# Variants of an antibody Fv against a bacterial manganese transport regulator

The starting design is an antibody Fv modelled against a largely helical surface of a bacterial manganese transport regulator.

Target sequence: MTPSKENYLKVLLELSGGKEVHSSDVANALGVTRASVSCMMKRLRDEGYVVKEKYGAVSLTEKGLKEAANVKRRYNLLKLFFVRILGVDTATAAEDACRIEHIISPESISKIHERLNCI

Starting design: VH: EVQLLESGGGLVQPGGSLRLSCAASGFKFRYYQMSWVRQAPGKGLEWVSSIGLFGDEIYYADSVKGRFTISRDNSKNTLYLQMNSLRAEDTAVYYCARDDYDYFYGYPAFAVWGQGTTVTVSS VL: QAVLTQPASLSASPGASASLTCTLRSGINVGLWDIYWYQQKPGSPPQYLLRYASDSDKQQGSGVPSRFSGSKDASANAGILLISGLQSEDEADYYCMIWHWSKAVFGGGTKLTVL

Folding the sequences together gives this model.
């Protein structure tokens, strides 16, 4: 899973809460063009992560929801680790966690979680 | 219209059991972590339990661990709390809450609440 | 020792400001924790007001007026809920909360009286 795909899935999860999600909503949230969103949505549909709804709305499949939830979990654990263990400023920690969440191994996340539960 | 509606409260003797339900409508239930929060008469709020989107990532307050079981049925848009071995201190209004995550941040806020269902544990 | 401590009551005049404190116990540094605030009026469920970590990392609850704001007092190890331009409808119980690990922990609540 590429970082760009993971960011789209995470944004779809967070935007899908109580309303239909359209390409413009995703473009605004990610700071990208609607053309870029359309291209990525096609890839995500082809790979089974999203489905097209009526009138251009998009929703997550179970596969897409699992991946989005996993990315969000990595983000949360990383941010907490940076703040509570390393003493990083909260804004810096959030930015770093957002970048690192895509490349960190499952083993490293598991160890971070274990360490956070000890304090 | 986003709604959470609790049911299943009532009067029960100590040591008894009760099952609470929370019916959700007006939003995509399967996309949200859900929680139970209780309030004893004249007292403050106490978090009871939370459950993740897939029925996993389950956490309990120490006061209820081993006695209460949280669960969800995403096909029915319903959250449950099975309460066993009830004690007088479990007497409270029980609220169902939808856990809303901030886009880039941490643990969720309890952003949507039901009206609550009352549980009374007394002889 | 309670994780979060709030004064039981606070009174303030209409039009004034109220500063509600939420003190974290020794060993939990307020600078490292997100502080969540809830309002509860009699006979009603709680309502989410806001989350505050820093001026660049905060969230207002849906429909919550901007006269409600959060801050932190590092020297007191406390989160602060500031309510400016107090109105009679602000009379309520106010709870702070943090996620301590995977468990939510509430303060005992402050009853705000507007008189």
């Amino acid at each position: 899973m590429t970082p760009s795909k993971e960011n789209y899935l995470k944004v779809l999860l967070e935007l899908s809460g109580g309303k239909e999600v359209h390409s413009s909503d995703v473009a605004n949230a990610l700071g990208v063009t609607r053309a870029s969103v359309s291209c990525m949505m096609k890839r995500l549909r082809d790979e089974g992560y999203v489905v097209k709804e009526k009138y251009g709305a998009v929703s997550l499949t179970e596969k897409g929801l699992k991946e989005a939830a996993n990315v969000k979990r990595r983000y949360n654990l990383l941010k907490l680790f940076f703040v509570r263990i390393l003493g990083v400023d909260t804004a810096t920690a959030a930015e770093d966690a957002c970048r690192i969440e895509h490349i960190i191994s499952p083993e490293s996340i598991s160890k971070i979680h274990e360490r956070l539960n000890c304090i | 219209e986003v709604q959470l509606l609790e049911s299943g409260g009532g009067l029960v003797q100590p040591g008894g059991s009760l099952r609470l339900s929370c019916a959700a409508s007006g939003f995509k239930f399967r996309y949200y972590q859900m929680s139970w929060v209780r309030q004893a008469p004249g007292k403050g709020l106490e978090w009871v339990s939370s459950i993740g989107l897939f029925g996993d990532e389950i956490y309990y307050a120490d006061s209820v661990k081993g006695r209460f079981t949280i669960s969800r049925d995403n096909s029915k848009n319903t959250l449950y709390l099975q309460m066993n071995s009830l004690r007088a201190e479990d007497t409270a209004v029980y609220y169902c809450a939808r856990d809303d995550y901030d886009y880039f941040y941490g643990y969720p806020a309890f952003a949507v609440w039901g009206q609550g269902t009352t549980v009374t544990v007394s002889s | 020792q309670a994780v979060l401590t709030q004064p039981a009551s606070l009174s303030a005049s209409p039009g004034a400001s109220a500063s509600l404190t939420c003190t974290l116990r020794s060993g939990i540094n307020v600078g490292l924790w997100d502080i969540y605030w809830y309002q509860q009026k009699p006979g009603s469920p709680p309502q989410y007001l806001l989350r505050y970590a820093s001026d660049s990392d905060k969230q207002q609850g849906s429909g919550v007026p901007s006269r409600f704001s959060g801050s932190k007092d590092a020297s007191a190890n406390a989160g602060i809920l500031l309510i400016s331009g107090l109105q009679s409808e602000d009379e309520a119980d106010y709870y702070c909360m943090i996620w301590h690990w995977s468990k939510a922990v509430f303060g005992g609540g402050t009853k705000l009286t507007v008189l």

Every structure and binding outcome here comes from computation, with nothing measured. Numbering is sequential along each chain, and binder residues are marked heavy or light.

Heavy CDR1 and CDR2 gather around target Leu65, while heavy CDR3 reaches target Lys72, Lys79 and Leu80. Light CDR1 meets target Val83 and Arg84, and light CDR3 covers the target's C-terminus. Salt bridges join heavy Glu57 to target Arg73 and light Asp57 to target Lys79. Each candidate is built on the current lead, initially this design.

## Heavy Arg30 to Leu

Predicted affinity after changing heavy Arg30 to Leu stands far below that of the current lead. The arginine hydrogen-bonds to the backbone of target Leu60 and rests against target Leu65. A leucine side chain cannot make that bond, which may matter here, but the candidate yields no reliable pose to inspect.

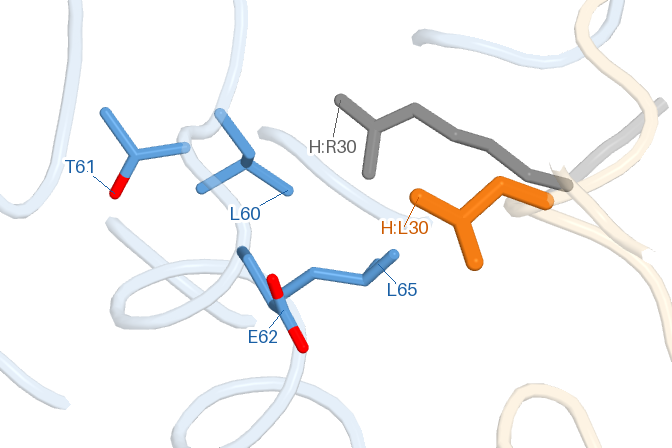
Heavy Arg30 (gray) to Leu (orange), with target Leu60, Glu62 and Leu65 (blue). Each close-up shows one of several predicted models, with close polar atoms joined by dashes; the discussion ignores those that don't recur across predictions.

## Light Leu32 to Trp

Against the target, the light Leu32 to Trp candidate is predicted to perform far worse than the current lead. Leucine lies against target Val83 and Arg84. With tryptophan the complex cannot be placed with confidence, possibly because the indole is too bulky for this spot.

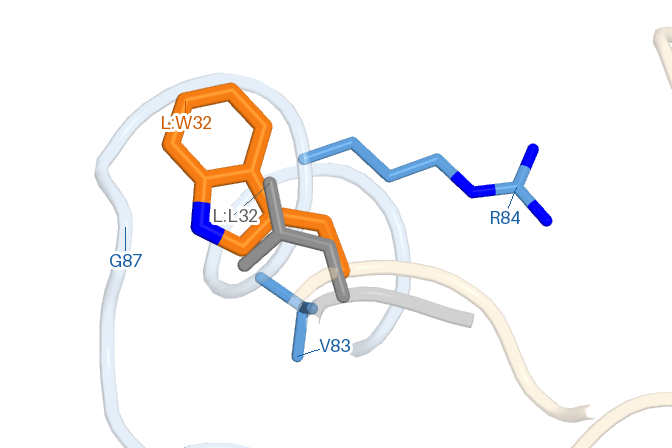
Light Leu32 to Trp, with target Val83, Arg84 and Gly87.

## Heavy Phe104 to Met

With heavy Phe104 changed to Met, the modelled binder performs much like the current lead. Phenylalanine only grazes target Glu14, whereas methionine hydrogen-bonds through its backbone to target Tyr75 and Lys79. Light Ser54 meanwhile loses its hydrogen bond to target Thr90, so gains and losses may cancel. The change is not kept.

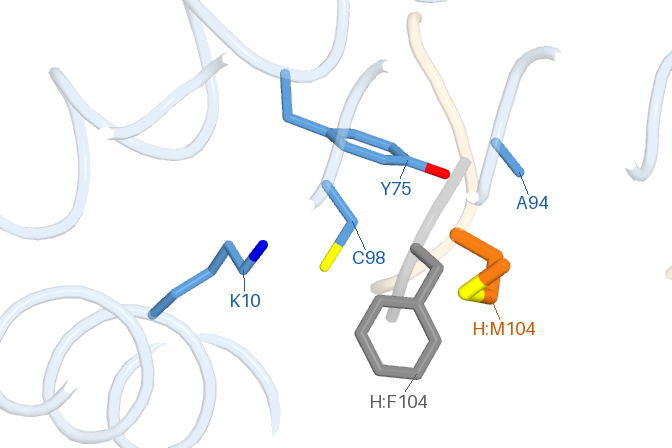
Heavy Phe104 to Met, with target Lys10, Tyr75, Ala94 and Cys98.

## Light Trp101 to Asn

Changing light Trp101 to Asn puts computed affinity above that of the current lead. Tryptophan spreads across target Leu116 through Ile119, while asparagine touches only target Asn117. A compact amide may suit this chain end better than a large aromatic ring, despite covering less of it. The change is carried forward.

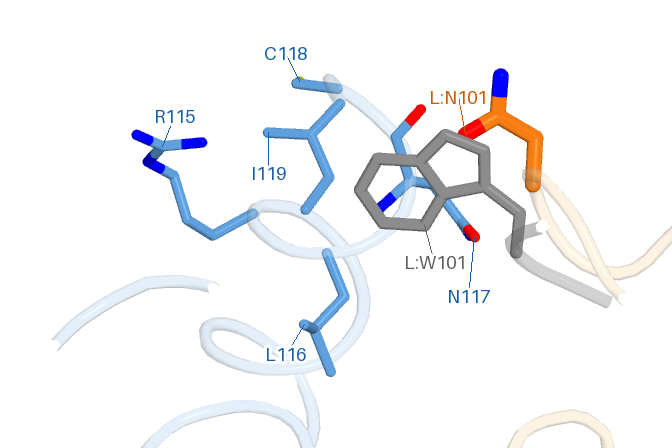
Light Trp101 to Asn, with target Arg115 through Ile119.

## Light Ser102 to Leu

The light Ser102 to Leu candidate fares worse than the current lead in the prediction. Serine hydrogen-bonds to target Asn117, and leucine replaces that bond with packing against target His113 and Asn117. Hydrocarbon contact seems a poor substitute beside these polar side chains.

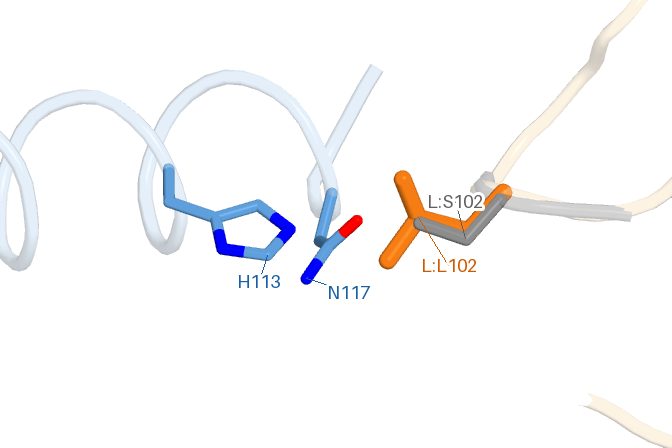
Light Ser102 to Leu, with target His113 and Asn117.

## Light Leu32 to Ile

With light Leu32 changed to Ile, the binder is expected to roughly match the current lead. Isoleucine keeps the backbone hydrogen bond and packing with target Arg84 but leaves target Val83, while light Asp57 gains contact with target Thr90. The site appears to tolerate different branching at the same size. Leucine stays.

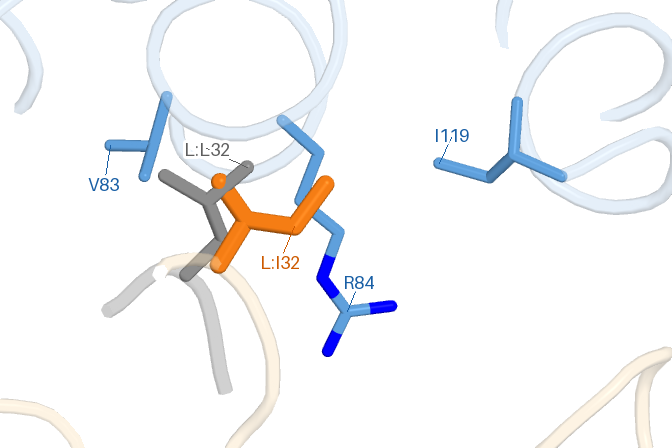
Light Leu32 to Ile, with target Val83, Arg84 and Ile119.

## Heavy Arg30 to Asn, Tyr31 to Phe and Tyr105 to Trp

After changing heavy Arg30 to Asn, Tyr31 to Phe and Tyr105 to Trp, predicted affinity falls below that of the current lead. Heavy Asn30 scarcely reaches target Leu65, and heavy Phe31 preserves the tyrosine's packing, but neither retains a hydrogen bond to the target Leu60 backbone. Heavy Trp105 extends from target Lys79 to Val83 and Thr90, and heavy Phe104 gains a backbone hydrogen bond to target Lys79. The lost bonds may outweigh these gains, although no single change can be blamed.

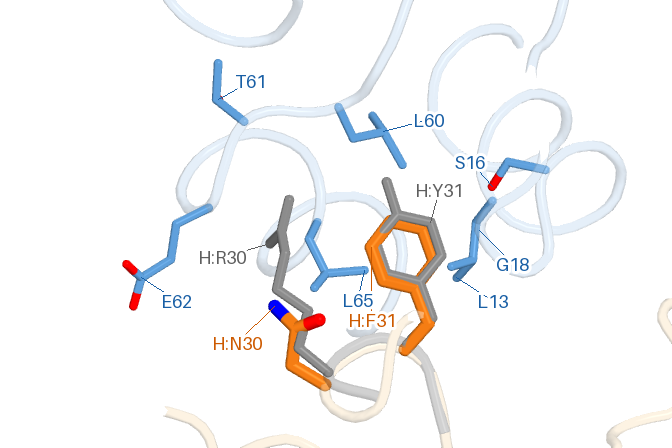
Heavy Tyr31 to Phe and Arg30 to Asn, with target Leu13, Ser16, Leu60 and Leu65.

## Heavy Arg30 to Asp

The heavy Arg30 to Asp candidate is computed to perform far worse than the current lead. No dependable pose emerges to compare with arginine's contacts at target Leu60 and Leu65. Aspartate reverses the charge near target Glu62, making repulsion a plausible contributor.

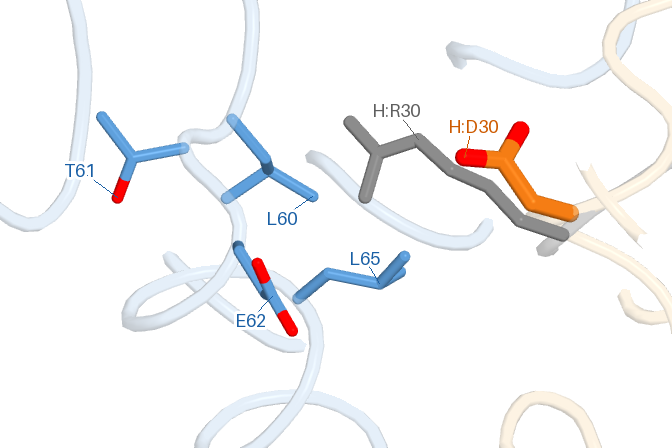
Heavy Arg30 to Asp, with target Leu60, Glu62 and Leu65.

## Heavy Tyr32 to Ser

With heavy Tyr32 changed to Ser, the binder is predicted to outperform the current lead. Tyrosine lies on target Gly17 and hydrogen-bonds to its backbone. Serine has no persistent target contact, but heavy Tyr103 now meets target Lys72. Removing the ring may let neighbouring loops settle more favorably. This candidate becomes the current lead.

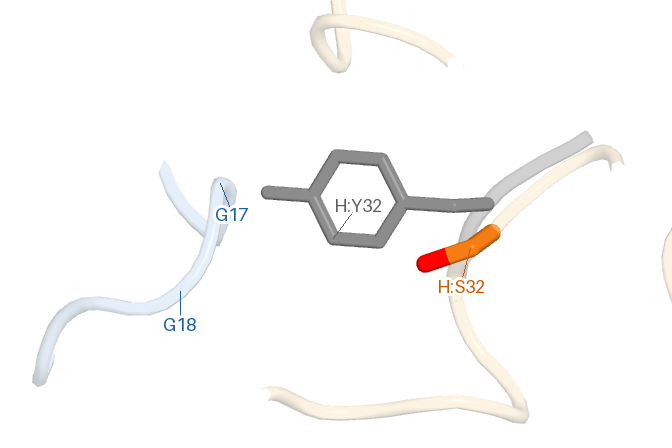
Heavy Tyr32 to Ser, with target Gly17 and Gly18.

## Heavy Arg30 to Asn, Phe54 to Val and Phe104 to Ile

Modelled affinity after changing heavy Arg30 to Asn, Phe54 to Val and Phe104 to Ile stands far above that of the current lead. Heavy Asn30 stays against target Leu65 but gives up arginine's hydrogen bond to target Leu60 and the salt bridge it had formed with target Glu62. Heavy Val54 holds target Leu65 and Lys66 with less bulk, and heavy Ile104, like its predecessor, just brushes target Asn76.

Elsewhere, heavy Leu53 moves from target Leu65 to Leu13, heavy Tyr59 gains target His113, and heavy Tyr105 replaces heavy Tyr103 on target Lys72. The smaller side chains may allow a better overall seating, though their contributions cannot be separated. All three changes are carried forward.

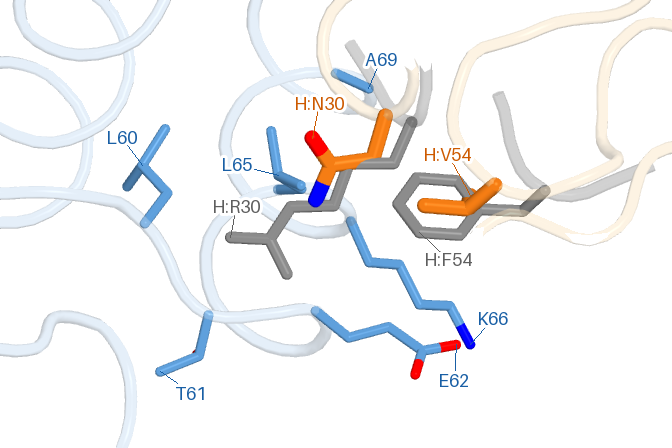
Heavy Phe54 to Val and Arg30 to Asn, with target Leu60, Glu62, Leu65 and Lys66.

## Heavy Leu53 to Trp

Against the target, the heavy Leu53 to Trp candidate is expected to do far worse than the current lead. Tryptophan keeps leucine's contact with target Leu13 and adds target Leu65, Ala69 and Lys72. However, heavy Tyr59 leaves target His113, and heavy Tyr103 leaves target Leu13 and Glu14. The ring may act as a wedge, gaining local contact at the expense of the wider fit.

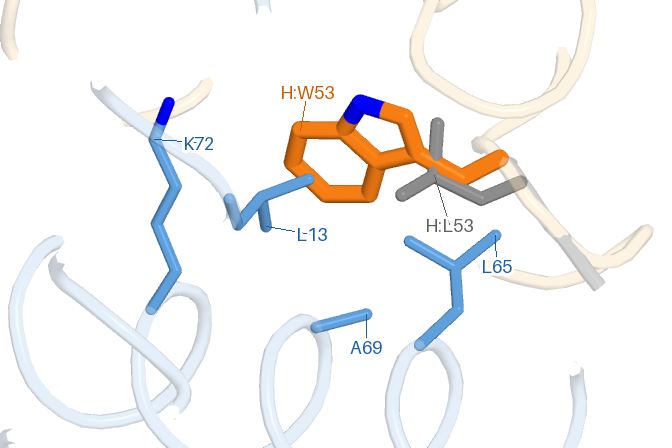
Heavy Leu53 to Trp, with target Leu13, Leu65, Ala69 and Lys72.

## Heavy Val54 to Gln

With heavy Val54 changed to Gln, the modelled binder underperforms the current lead by a wide margin. Glutamine keeps target Lys66 but loses target Leu65, while heavy Tyr103 gains target Lys72. Valine and phenylalanine both reach that leucine, suggesting that it needs a nonpolar partner here.

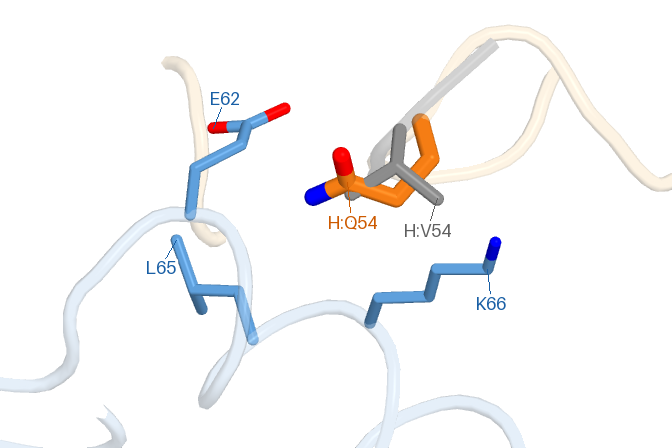
Heavy Val54 to Gln, with target Glu62, Leu65 and Lys66.

## Heavy Tyr101 to Phe

Changing heavy Tyr101 to Phe leaves predicted affinity below that of the current lead. Tyrosine lies across target Gly17 and Gly18, whereas phenylalanine reaches only the former. The hydroxyl may help the side chain cover the exposed, polar backbone of this loop.

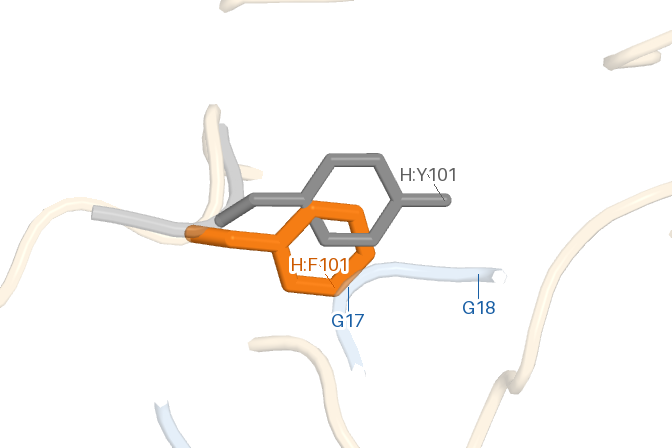
Heavy Tyr101 to Phe, with target Gly17 and Gly18.

## Heavy Ile104 to His

The heavy Ile104 to His candidate performs far worse than the current lead in the prediction. Both residues only skim target Asn76, so direct contact does not explain the drop. Heavy Tyr59 loses target His113, and heavy Tyr103 loses target Leu13 and Glu14. Histidine, more polar than isoleucine, phenylalanine or methionine, may alter how heavy CDR3 sits.

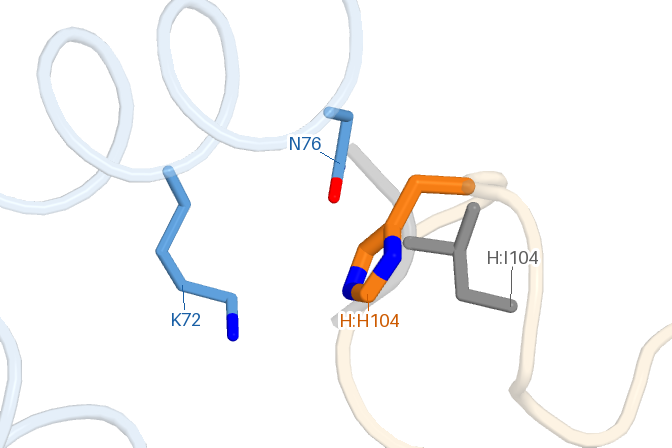
Heavy Ile104 to His, with target Lys72 and Asn76.

## Light Asn101 to Thr

With light Asn101 changed to Thr, the binder is predicted to fall far short of the current lead. Either residue touches target Asn117, and the only contact lost is between heavy Tyr103 and target Glu14. This leaves the size of the drop unexplained, but suggests that being smaller than tryptophan is not enough here.

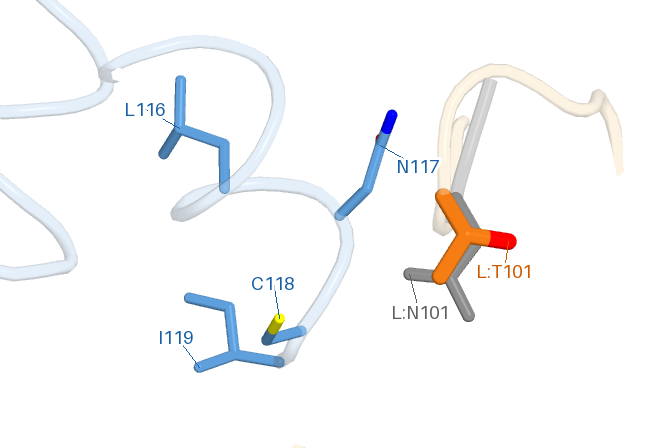
Light Asn101 to Thr, with target Leu116 through Ile119.

## Heavy Asn30 to Ile, Tyr31 to Thr and Tyr103 to His

Computed affinity after changing heavy Asn30 to Ile, Tyr31 to Thr and Tyr103 to His lies far below that of the current lead. Heavy Ile30 still meets target Leu65. Heavy Thr31 retains only target Leu13, giving up target Ser16, Leu60 and Leu65 along with the backbone hydrogen bond. Heavy His103 trades target Leu13 and Glu14 for Lys72, and heavy Tyr59 loses target His113. Reduced aromatic cover of the leucine patch is a likely cause, though none of the changes is isolated.

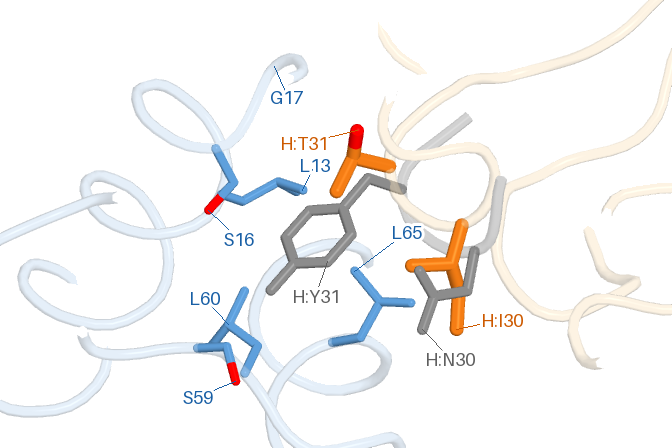
Heavy Tyr31 to Thr and Asn30 to Ile, with target Leu13, Ser16, Leu60 and Leu65.

## The combined changes

The best design overall combines heavy Arg30 to Asn, Tyr32 to Ser, Phe54 to Val and Phe104 to Ile with light Trp101 to Asn. It is predicted to bind far better than the starting design, and its interface is modelled with confidence.

Final design: VH: EVQLLESGGGLVQPGGSLRLSCAASGFKFNYSQMSWVRQAPGKGLEWVSSIGLVGDEIYYADSVKGRFTISRDNSKNTLYLQMNSLRAEDTAVYYCARDDYDYIYGYPAFAVWGQGTTVTVSS VL: QAVLTQPASLSASPGASASLTCTLRSGINVGLWDIYWYQQKPGSPPQYLLRYASDSDKQQGSGVPSRFSGSKDASANAGILLISGLQSEDEADYYCMIWHNSKAVFGGGTKLTVL

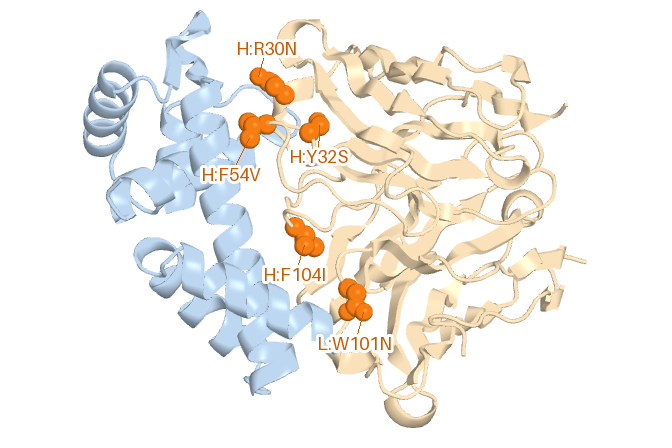
The final complex, with the target pale blue, the binder pale orange and side chains that differ from the start as orange spheres.

## What the predictions favor

At the nonpolar patch of target Leu13, Leu60 and Leu65, the predictions favor heavy Tyr31, which combines ring packing with a hydrogen bond to the target backbone, and modest aliphatic residues at heavy 53 and 54. Heavy Asn30 serves in the company of heavy Val54 and Ile104, so arginine is not indispensable there. By target Gly17 and Gly18, they prefer tyrosine at heavy 101 and the small serine at heavy 32. Heavy Tyr103, Tyr105 and Tyr107 line the target helices, and heavy 104 appears best kept nonpolar despite its slight contact.

On the light chain, they favor leucine or isoleucine at position 32 against target Arg84, and the polar light Asn101 and Ser102 at target Asn117. The acidic heavy Glu57 and light Asp57 remain paired with target Arg73 and Lys79, although neither is varied.

The predictions disfavor tryptophan at heavy 53, light 32 and light 101, leucine or aspartate at heavy 30, glutamine at heavy 54, histidine at heavy 104, threonine at light 101, and loss of the hydroxyl at heavy 101 or light 102. Broader contact by one side chain is a poor guide on this target, where the better designs appear to be those that let the surrounding loops sit well together.